# Designing a minibinder for a Corynebacterium PTS component

The target is a putative PTS system IIABC component from Corynebacterium, possibly a single domain of it.

Target sequence: MTIPLSVRSPLSGTVVNLTQVPDPIFAMGTVGAGVAVIPDPGVEVVHITSPVDGLITRIMPHLFVVQPRSDVSLLVHLGVDTARLRGQGFDAKLSENSAVKQGQVVCSYAPKEIGRMGFDPIVMVVAMQHPQQLLEDVMIAGEPCEQGDRLYSL

Starting binder: SAKKEMLKKAKEVLKEAEESGAKPPMDDIIVFRDFIKENEDDEDDESIKELKKLYKRLLKKAKNA

Co-folded model of the target and the binder:
């Protein structure tokens, strides 16, 4: 049997339900199960950490995918519709096929700059194609979290 | 070109999903969606138009509606 996998917050902020994200593909559960984190206000640059040990299987300025085991892929998506920024406000620090440890910095972004450009800087942390009802230990929406806190378990 | 390569990848993902009967990988679908958004100024480009159509088909298959 598999050991439960703790998914740790990539940033400090406020946890919200995915259903509150202003992007239907996330809010309706199409991508998968998880939560979102509103970054703390007033922070110029946020250093985003990997939520788990694993392999970076995809990385772009505004998102990465880490695979901790063969049947699980986690998407960390920085902001809503932020692909349209074409990397502006983001800085990827690693490449595809990098091995990472939980807590290792993967990228950084500028949530205040993102907001000034008219985009929501909310971060989605999603177990792709995973059912929401099977998540365990889900952090209560509205609660503050610190970087590295457990958001949920798989 | 990058547009033609992305389109080729989307066709491959759709073909694999159809042949296996499995849902297409969501991470590929997200990459296609984001590439379309990055290239929204080129909406008249034939590769982008075709990619949008394939994306919609892939998303529908992933929802299994």
């Amino acid at each position: 049997m598999t050991i439960p996998l703790s998914v740790r917050s990539p940033l400090s902020g406020t946890v919200v339900n995915l259903t509150q994200v202003p992007d239907p593909i996330f809010a309706m559960g199409t991508v998968g199960a998880g939560v979102a984190v509103i970054p703390d206000p007033g922070v110029e640059v946020v250093h985003i950490t990997s939520p788990v040990d694993g392999l970076i299987t995809r990385i772009m300025p505004h998102l990465f995918v880490v695979q901790p085991r063969s049947d699980v892929s986690l998407l960390v998506h920085l902001g809503v519709d932020t692909a349209r920024l074409r990397g502006q406000g983001f800085d990827a620090k690693l490449s595809e096929n990098s091995a990472v440890k939980q807590g290792q910095v993967v990228c950084s972004y500028a949530p205040k700059e993102i907001g000034r450009m008219g985009f929501d800087p909310i971060v989605m942390v999603v177990a792709m194609q995973h059912p929401q009802q099977l998540l365990e230990d889900v952090m209560i929406a509205g609660e503050p979290c610190e970087q590295g806190d457990r958001l949920y378990s798989l | 070109s990058a547009k033609k390569e992305m389109l080729k990848k989307a066709k491959e993902v759709l073909k694999e999903a159809e042949e296996s009967g499995a849902k297409p990988p969501m991470d590929d679908i997200i990459v296609f969606r984001d590439f379309i958004k990055e290239n929204e100024d080129d909406e008249d480009d034939e590769s982008i138009k075709e990619l949008k159509k394939l994306y919609k088909r892939l998303l529908k298959k992933a929802k299994n509606a």

Every structure and outcome below is a computed prediction, and none draws on a binding experiment.

## The charged rim and the binder's second helix

What does D41E do, in the loop after the binder's second helix?

Prediction: The variant ranks about level with the starting design, which remains the incumbent, the best design so far. Binder Asp41 forms a salt bridge with target Arg86, whereas the longer glutamate finds no lasting partner. Elsewhere, binder Ile30 settles against target Val31. The loop's salt bridge may be worth little, or the new packing may offset its loss.

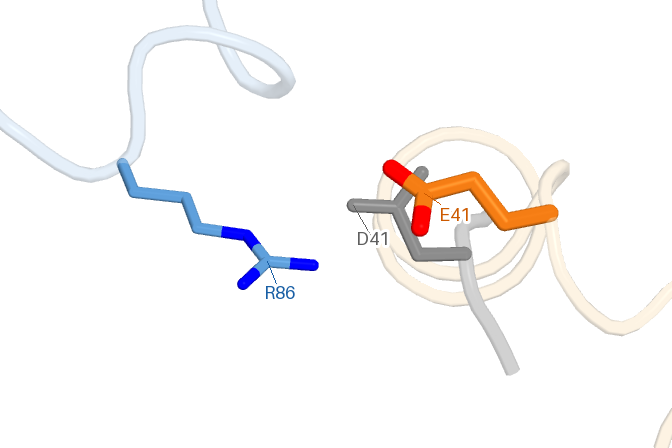
D41E is shown near target Arg86, with the old side chain gray, the new one orange and the target's residues blue. Each close-up shows one of several predicted models, with close polar atoms joined by dashes; the text goes by what most predictions agree on, which may be fewer bonds.

How do D27T and D34M fare together in the second helix?

Prediction: They score far below the incumbent. Binder Asp27 had paired with target Arg58 and rested on Met128, while binder Asp34 hydrogen-bonded to target His62 and touched Ala83. The variant cannot be placed reliably, so its contacts are unknown. Removing both carboxylates plausibly takes away polar anchors that orient the helix, though their separate contributions cannot be told apart.

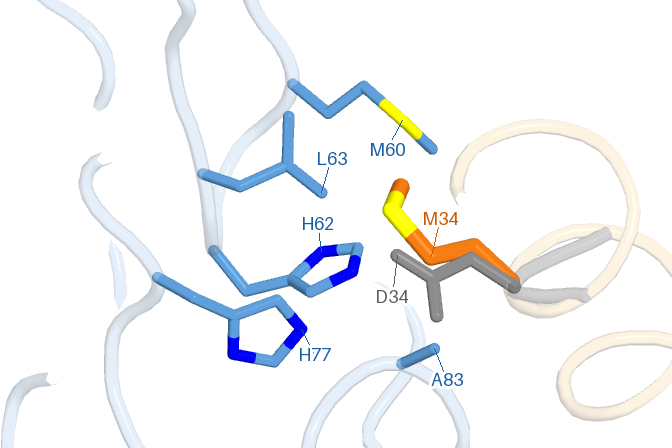
D34M appears near target Met60, His62, Leu63, His77 and Ala83, with the variant laid onto the earlier design's pose.

What follows from M26Y, early in the same helix?

Prediction: The modelled interaction gets weaker. Binder Met26 lies against target Thr30, Val31, Met128 and Gln129. Tyrosine keeps these neighbours except Met128, and the backbone hydrogen bond between binder Pro24 and target Gln129 disappears. A broad, rigid ring may fit here less easily than flexible methionine.

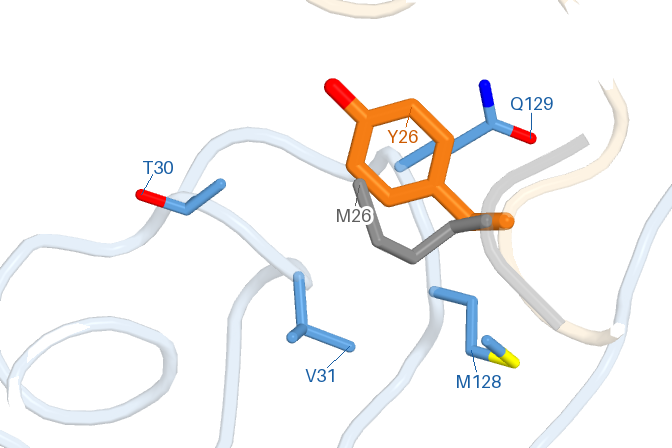
M26Y is drawn with target Thr30, Val31, Met128 and Gln129.

What happens when D28L is combined with R33D in that helix?

Prediction: This variant is a poorer predicted binder. Leucine only grazes target Arg58, with which binder Asp28 had formed a salt bridge. Binder Arg33 had paired with target Asp23 and packed against Ile25; aspartate instead brings negative charge close to Asp23. Binder Lys37 picks up a bridge to target Asp23, but apparently not enough to compensate. Either mutation could account for the decline.

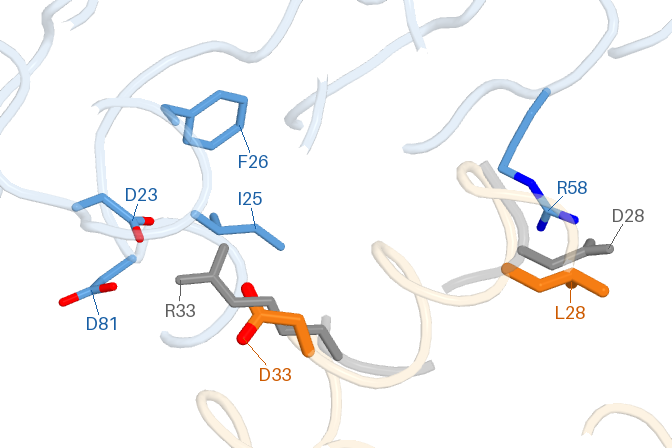
R33D and D28L are shown with target Asp23, Ile25, Phe26, Arg58 and Asp81.

## Around the target's nonpolar patch

What is the effect of I30V, midway along the second helix?

Prediction: The variant ranks better and becomes the incumbent. Binder Ile30 only brushed target Ile25, Val31, Leu63 and Leu75, yet the smaller valine packs against Val31 and Leu75. Binder Val31 also reaches target Met60. The third helix gives up its packing on target Ile25 and Thr30, and binder Pro24 loses its backbone hydrogen bond. Dropping a carbon probably lets the second helix seat more snugly on this nonpolar surface.

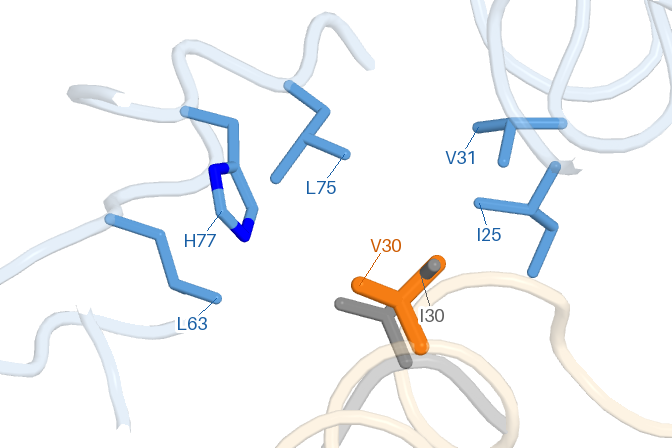
I30V is seen among target Ile25, Val31, Leu63, Leu75 and His77.

How do D34L and K37Y, about a helical turn apart, affect the design?

Prediction: The modelled interaction becomes far weaker. In the incumbent, binder Asp34 hydrogen-bonds to target His62 and His77, and binder Lys37 forms a salt bridge with target Asp81. The variant adopts a different pose, with leucine against target Ile25 and Phe26, and tyrosine touching Ile25 and hydrogen-bonding to Asp23. The shift suggests that one or both of the original polar residues hold the helix in register.

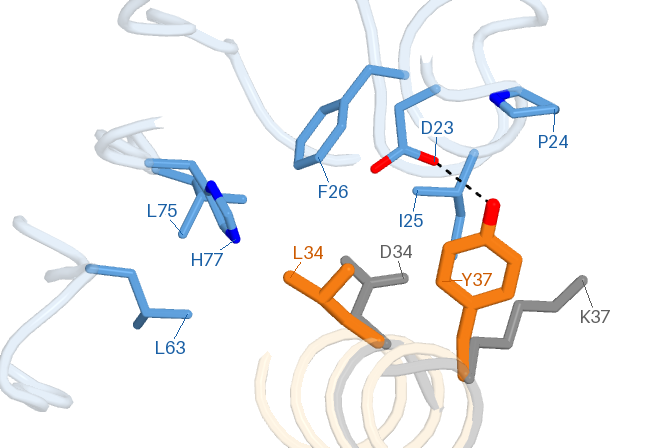
D34L and K37Y are shown near target Asp23, Ile25, Phe26 and His77, with the old binder laid onto the new pose.

What does M26Y do now that the binder carries Val30?

Prediction: It scores below the incumbent. This time tyrosine retains all of methionine's target neighbours, Thr30, Val31, Met128 and Gln129, so lost contacts do not explain the result. Both tyrosine variants are consistent with a site that accommodates a bulky ring poorly.

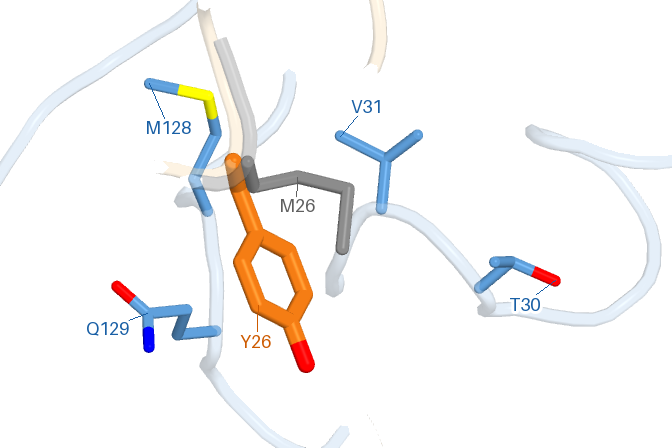
M26Y is pictured beside target Thr30, Val31, Met128 and Gln129.

And what does M26A do at the same position?

Prediction: It is predicted to stabilize the complex, and joins I30V in the new incumbent. Alanine gives up target Thr30 but still touches Val31, Met128 and Gln129. Binder Pro24 regains its backbone hydrogen bond to target Gln129, and binder Val30 adds packing on target Phe26, although binder Val31 leaves target Met60. A methyl group seems sufficient here and may let the backbone approach more closely.

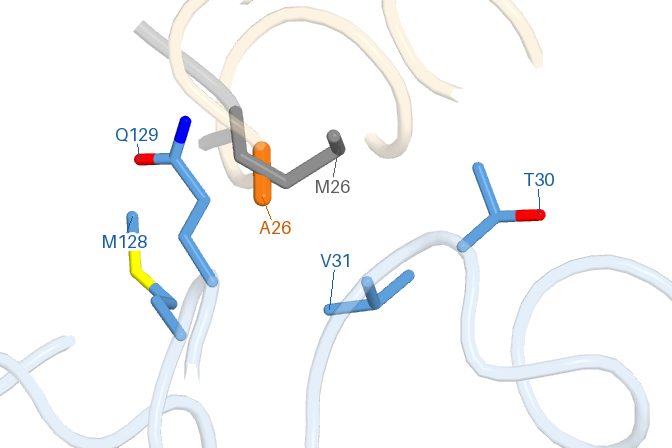
M26A is drawn against target Thr30, Val31, Met128 and Gln129.

What comes of P24F, in the loop leading into the second helix?

Prediction: The variant ranks far worse. The backbone hydrogen bond to target Gln129 survives, and the losses lie further along the binder: Val30 leaves target Phe26 and Leu75, and Asp34 loses its hydrogen bond to target His77. Proline restricts the backbone, so it may set the angle at which the helix meets the target.

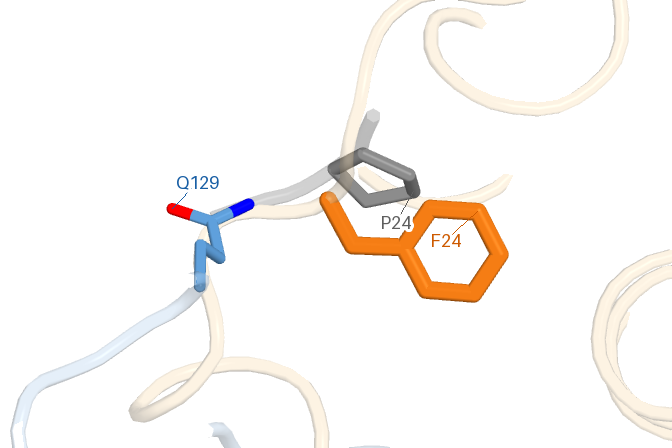
P24F is shown next to target Gln129.

## Target Arg58, His62 and the surrounding loops

How does the second helix respond to D28G?

Prediction: The modelled interaction weakens. Glycine hardly reaches target Arg58 and cannot replace the salt bridge made by binder Asp28. New packing of binder Glu40 on target Arg84 does not make up the difference. The lost charge is a likely cause, and glycine's flexibility may also loosen the helix.

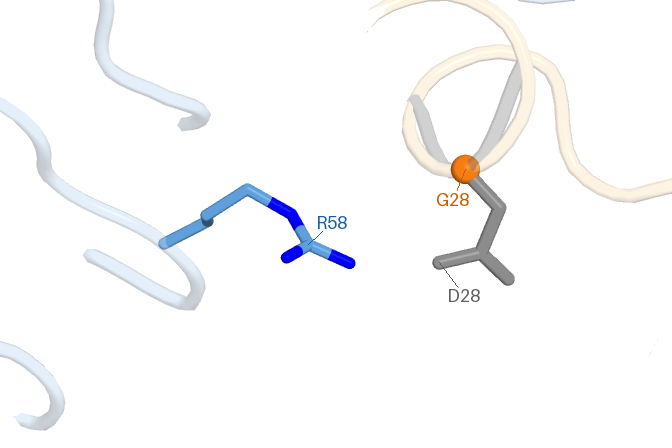
D28G is shown alongside target Arg58.

What about D27Y in the second helix together with A62G in the third?

Prediction: The pair makes a much poorer predicted binder. Tyrosine lies against target Arg58, Val65 and Met128 but cannot form the salt bridge of binder Asp27. Binder Asp28 and Val31 also lose their hold on target Arg58. Glycine removes the faint contact between binder Ala62 and target Thr30. Lost charge pairing looks costly, although a less stable third helix could contribute.

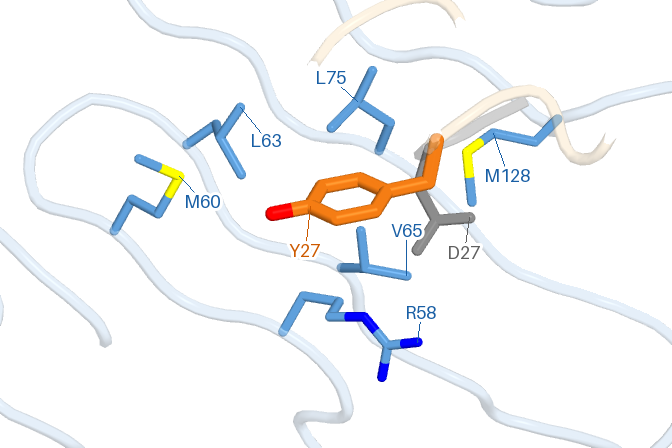
D27Y is drawn among target Arg58, Met60, Leu63, Val65, Leu75 and Met128.

Where do D34E and N39D, both in the second helix, leave the design?

Prediction: It scores far below the incumbent. Glutamate preserves the hydrogen bonds of binder Asp34 to target His62 and His77, and adds packing on Met60 and Leu63. Binder Asn39 scarcely met target Arg86; aspartate forms a salt bridge with it, while binder Glu38 loses its own. Binder Val30 also leaves target Phe26. These contacts do not readily explain so large a drop, though the longer side chain at 34 might crowd the interface.

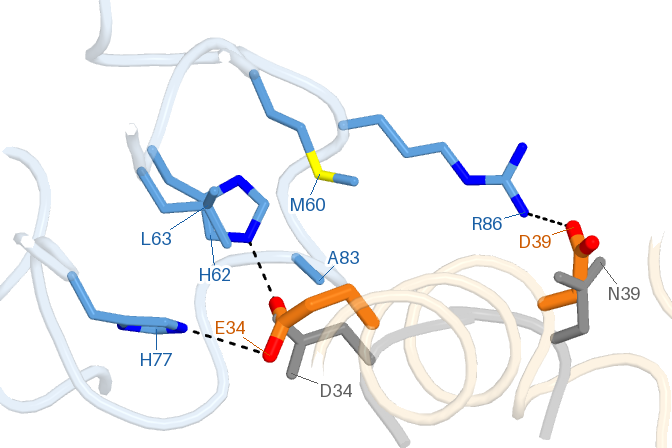
D34E and N39D appear with target Met60, His62, Leu63, His77, Ala83 and Arg86.

What results from K23G in the loop and A26G in the helix that follows?

Prediction: Together they are predicted to destabilize the complex greatly. Binder Lys23 had only a glancing contact with target Gln129, and glycine keeps none. Binder Ala26 had packed on target Val31, Met128 and Gln129, whereas glycine merely skims Met128 and Gln129. The missing methyl group may matter, as may the extra backbone freedom from either glycine.

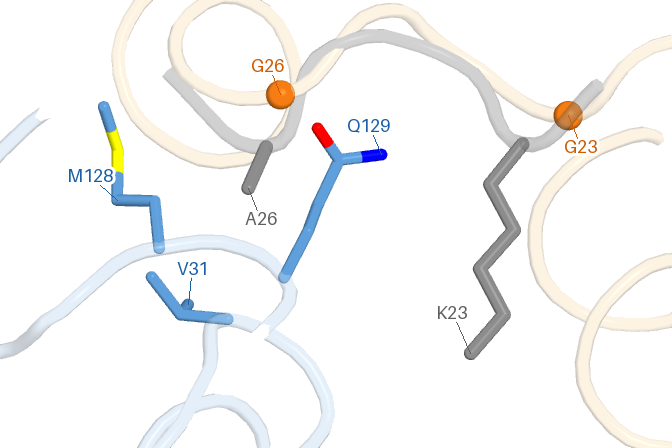
A26G and K23G are shown near target Val31, Met128 and Gln129.

How does the binder fare with D27N and K37E, toward opposite ends of the second helix?

Prediction: It ranks worse than the incumbent. Neutral asparagine loses the salt bridge of binder Asp27 to target Arg58, and the bridge from binder Asp28 goes too. Replacing binder Lys37 with glutamate turns attraction to target Asp81 into a meeting of like charges, despite packing on Ala83 and Arg84. Both mutations spoil charge matching, so neither can be singled out.

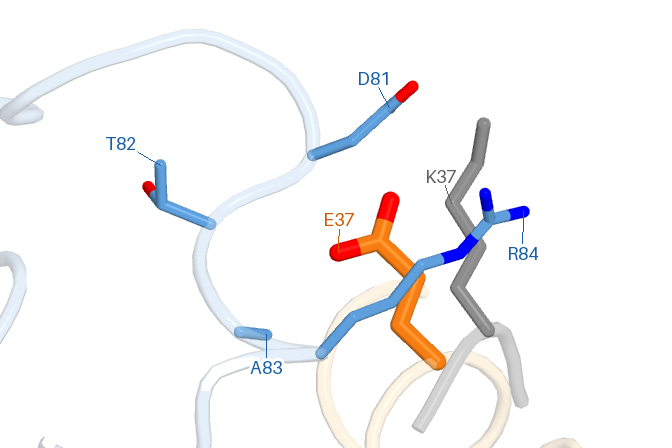
K37E is pictured with target Asp81, Thr82, Ala83 and Arg84.

## The third helix and the polar edges

What does A62F do in the binder's third helix?

Prediction: The variant is a poorer predicted binder. Phenylalanine packs on target Thr30 and Gln129, where alanine only grazed Thr30. Meanwhile binder Val30 loses target Phe26, binder Arg33 loses target Ile25, and the backbone hydrogen bond to target Gln129 moves from binder Pro24 to Ala26. The ring may nudge the second helix out of its preferred seat, outweighing the added contact.

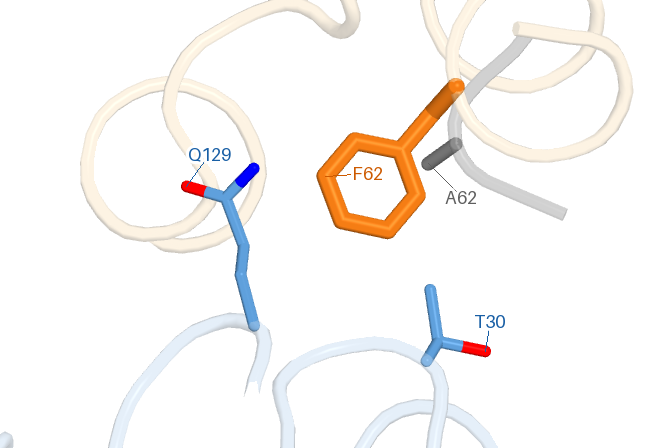
A62F is drawn beside target Thr30 and Gln129.

What happens with D27E in the second helix and K63Q in the third?

Prediction: The modelled interaction gets stronger, and the new incumbent carries both mutations. Glutamate keeps the salt bridge to target Arg58 and the contact with Met128, while adding packing on Arg58 and Val65. Binder Lys63 had hardly met target Met28 and Thr30; glutamine packs on Thr30 and hydrogen-bonds to it. Binder Asp28 loses its bridge to target Arg58, perhaps affordably now that Glu27 engages it more fully. Either mutation, or both, may supply the gain.

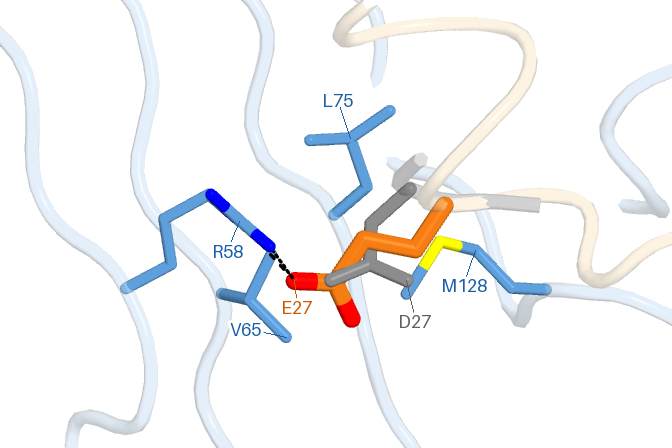
D27E is shown with target Arg58, Val65, Leu75 and Met128.

How does E38H, late in the second helix, compare?

Prediction: The ranking is essentially unchanged, and the incumbent stays. Like binder Glu38, histidine packs on target Arg86 and makes a backbone hydrogen bond with it, though contact with Ala83 lapses. Binder Asp41 gains a salt bridge to target Arg86. A bond made through the backbone, together with a nearby acid able to step in, may explain the tolerance.

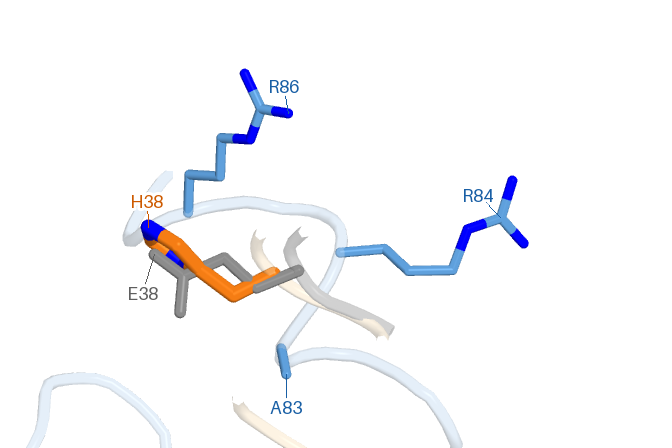
E38H is seen near target Ala83, Arg84 and Arg86.

What is the effect of R33Y in the middle of that helix?

Prediction: This variant scores below the incumbent. Tyrosine still packs on target Ile25, but exchanges the salt bridge between binder Arg33 and target Asp23 for a neutral hydrogen bond and packing. Along with the earlier variant containing R33D, this suggests that positive charge suits the position.

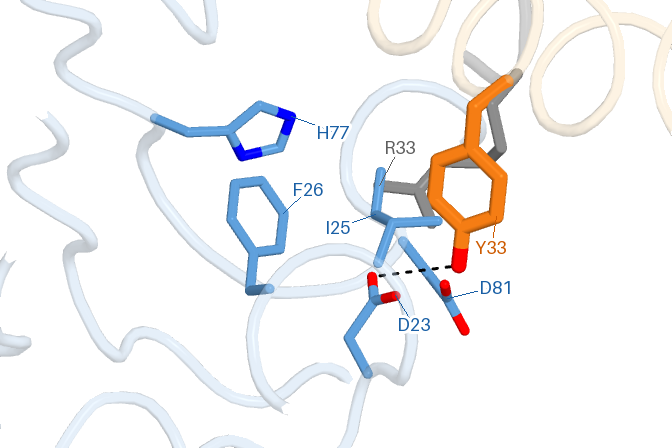
R33Y is drawn with target Asp23, Ile25, Phe26, His77 and Asp81.

## The interface as a whole

The best design carries M26A, D27E, I30V and K63Q. It ranks far better than the starting design, and its interface is predicted with confidence.

Final binder: SAKKEMLKKAKEVLKEAEESGAKPPAEDIVVFRDFIKENEDDEDDESIKELKKLYKRLLKKAQNA

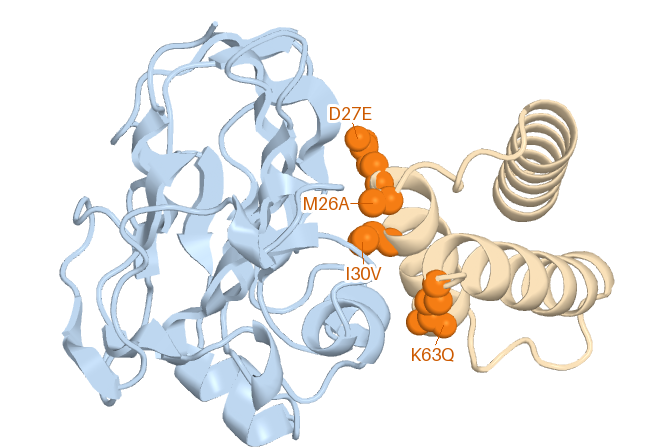
The final complex is shown with the target pale blue, the binder pale orange and the side chains that differ from the start as orange spheres.

The predictions favor a binder whose second helix lies close to the target on small nonpolar side chains: Ala26 against target Val31 and Gln129, and Val30 against target Val31 and Leu75. Binder Pro24, just before this helix, is worth keeping.

Around that centre, they favor matched charges and hydrogen bonds. Binder position 27 suits an acid facing target Arg58, while binder Arg33 and Lys37 complement target Asp23 and Asp81. Binder Asp34 serves target His62 and His77, and binder Gln63 offers a hydrogen bond to target Thr30. The evidence for positions 27, 34, 37 and 63 comes only from paired mutations. At the far end, binder Glu38 and Glu40 meet target Arg86 and Arg84, and positions 38 and 41 each tolerate the replacement tried.

The predictions disfavor aromatic rings at binder positions 24, 26, 33 and 62, glycine in the binding helix, and like charges near target Asp23 or Asp81. Close fit and complementary charge appear to count for more than additional contact.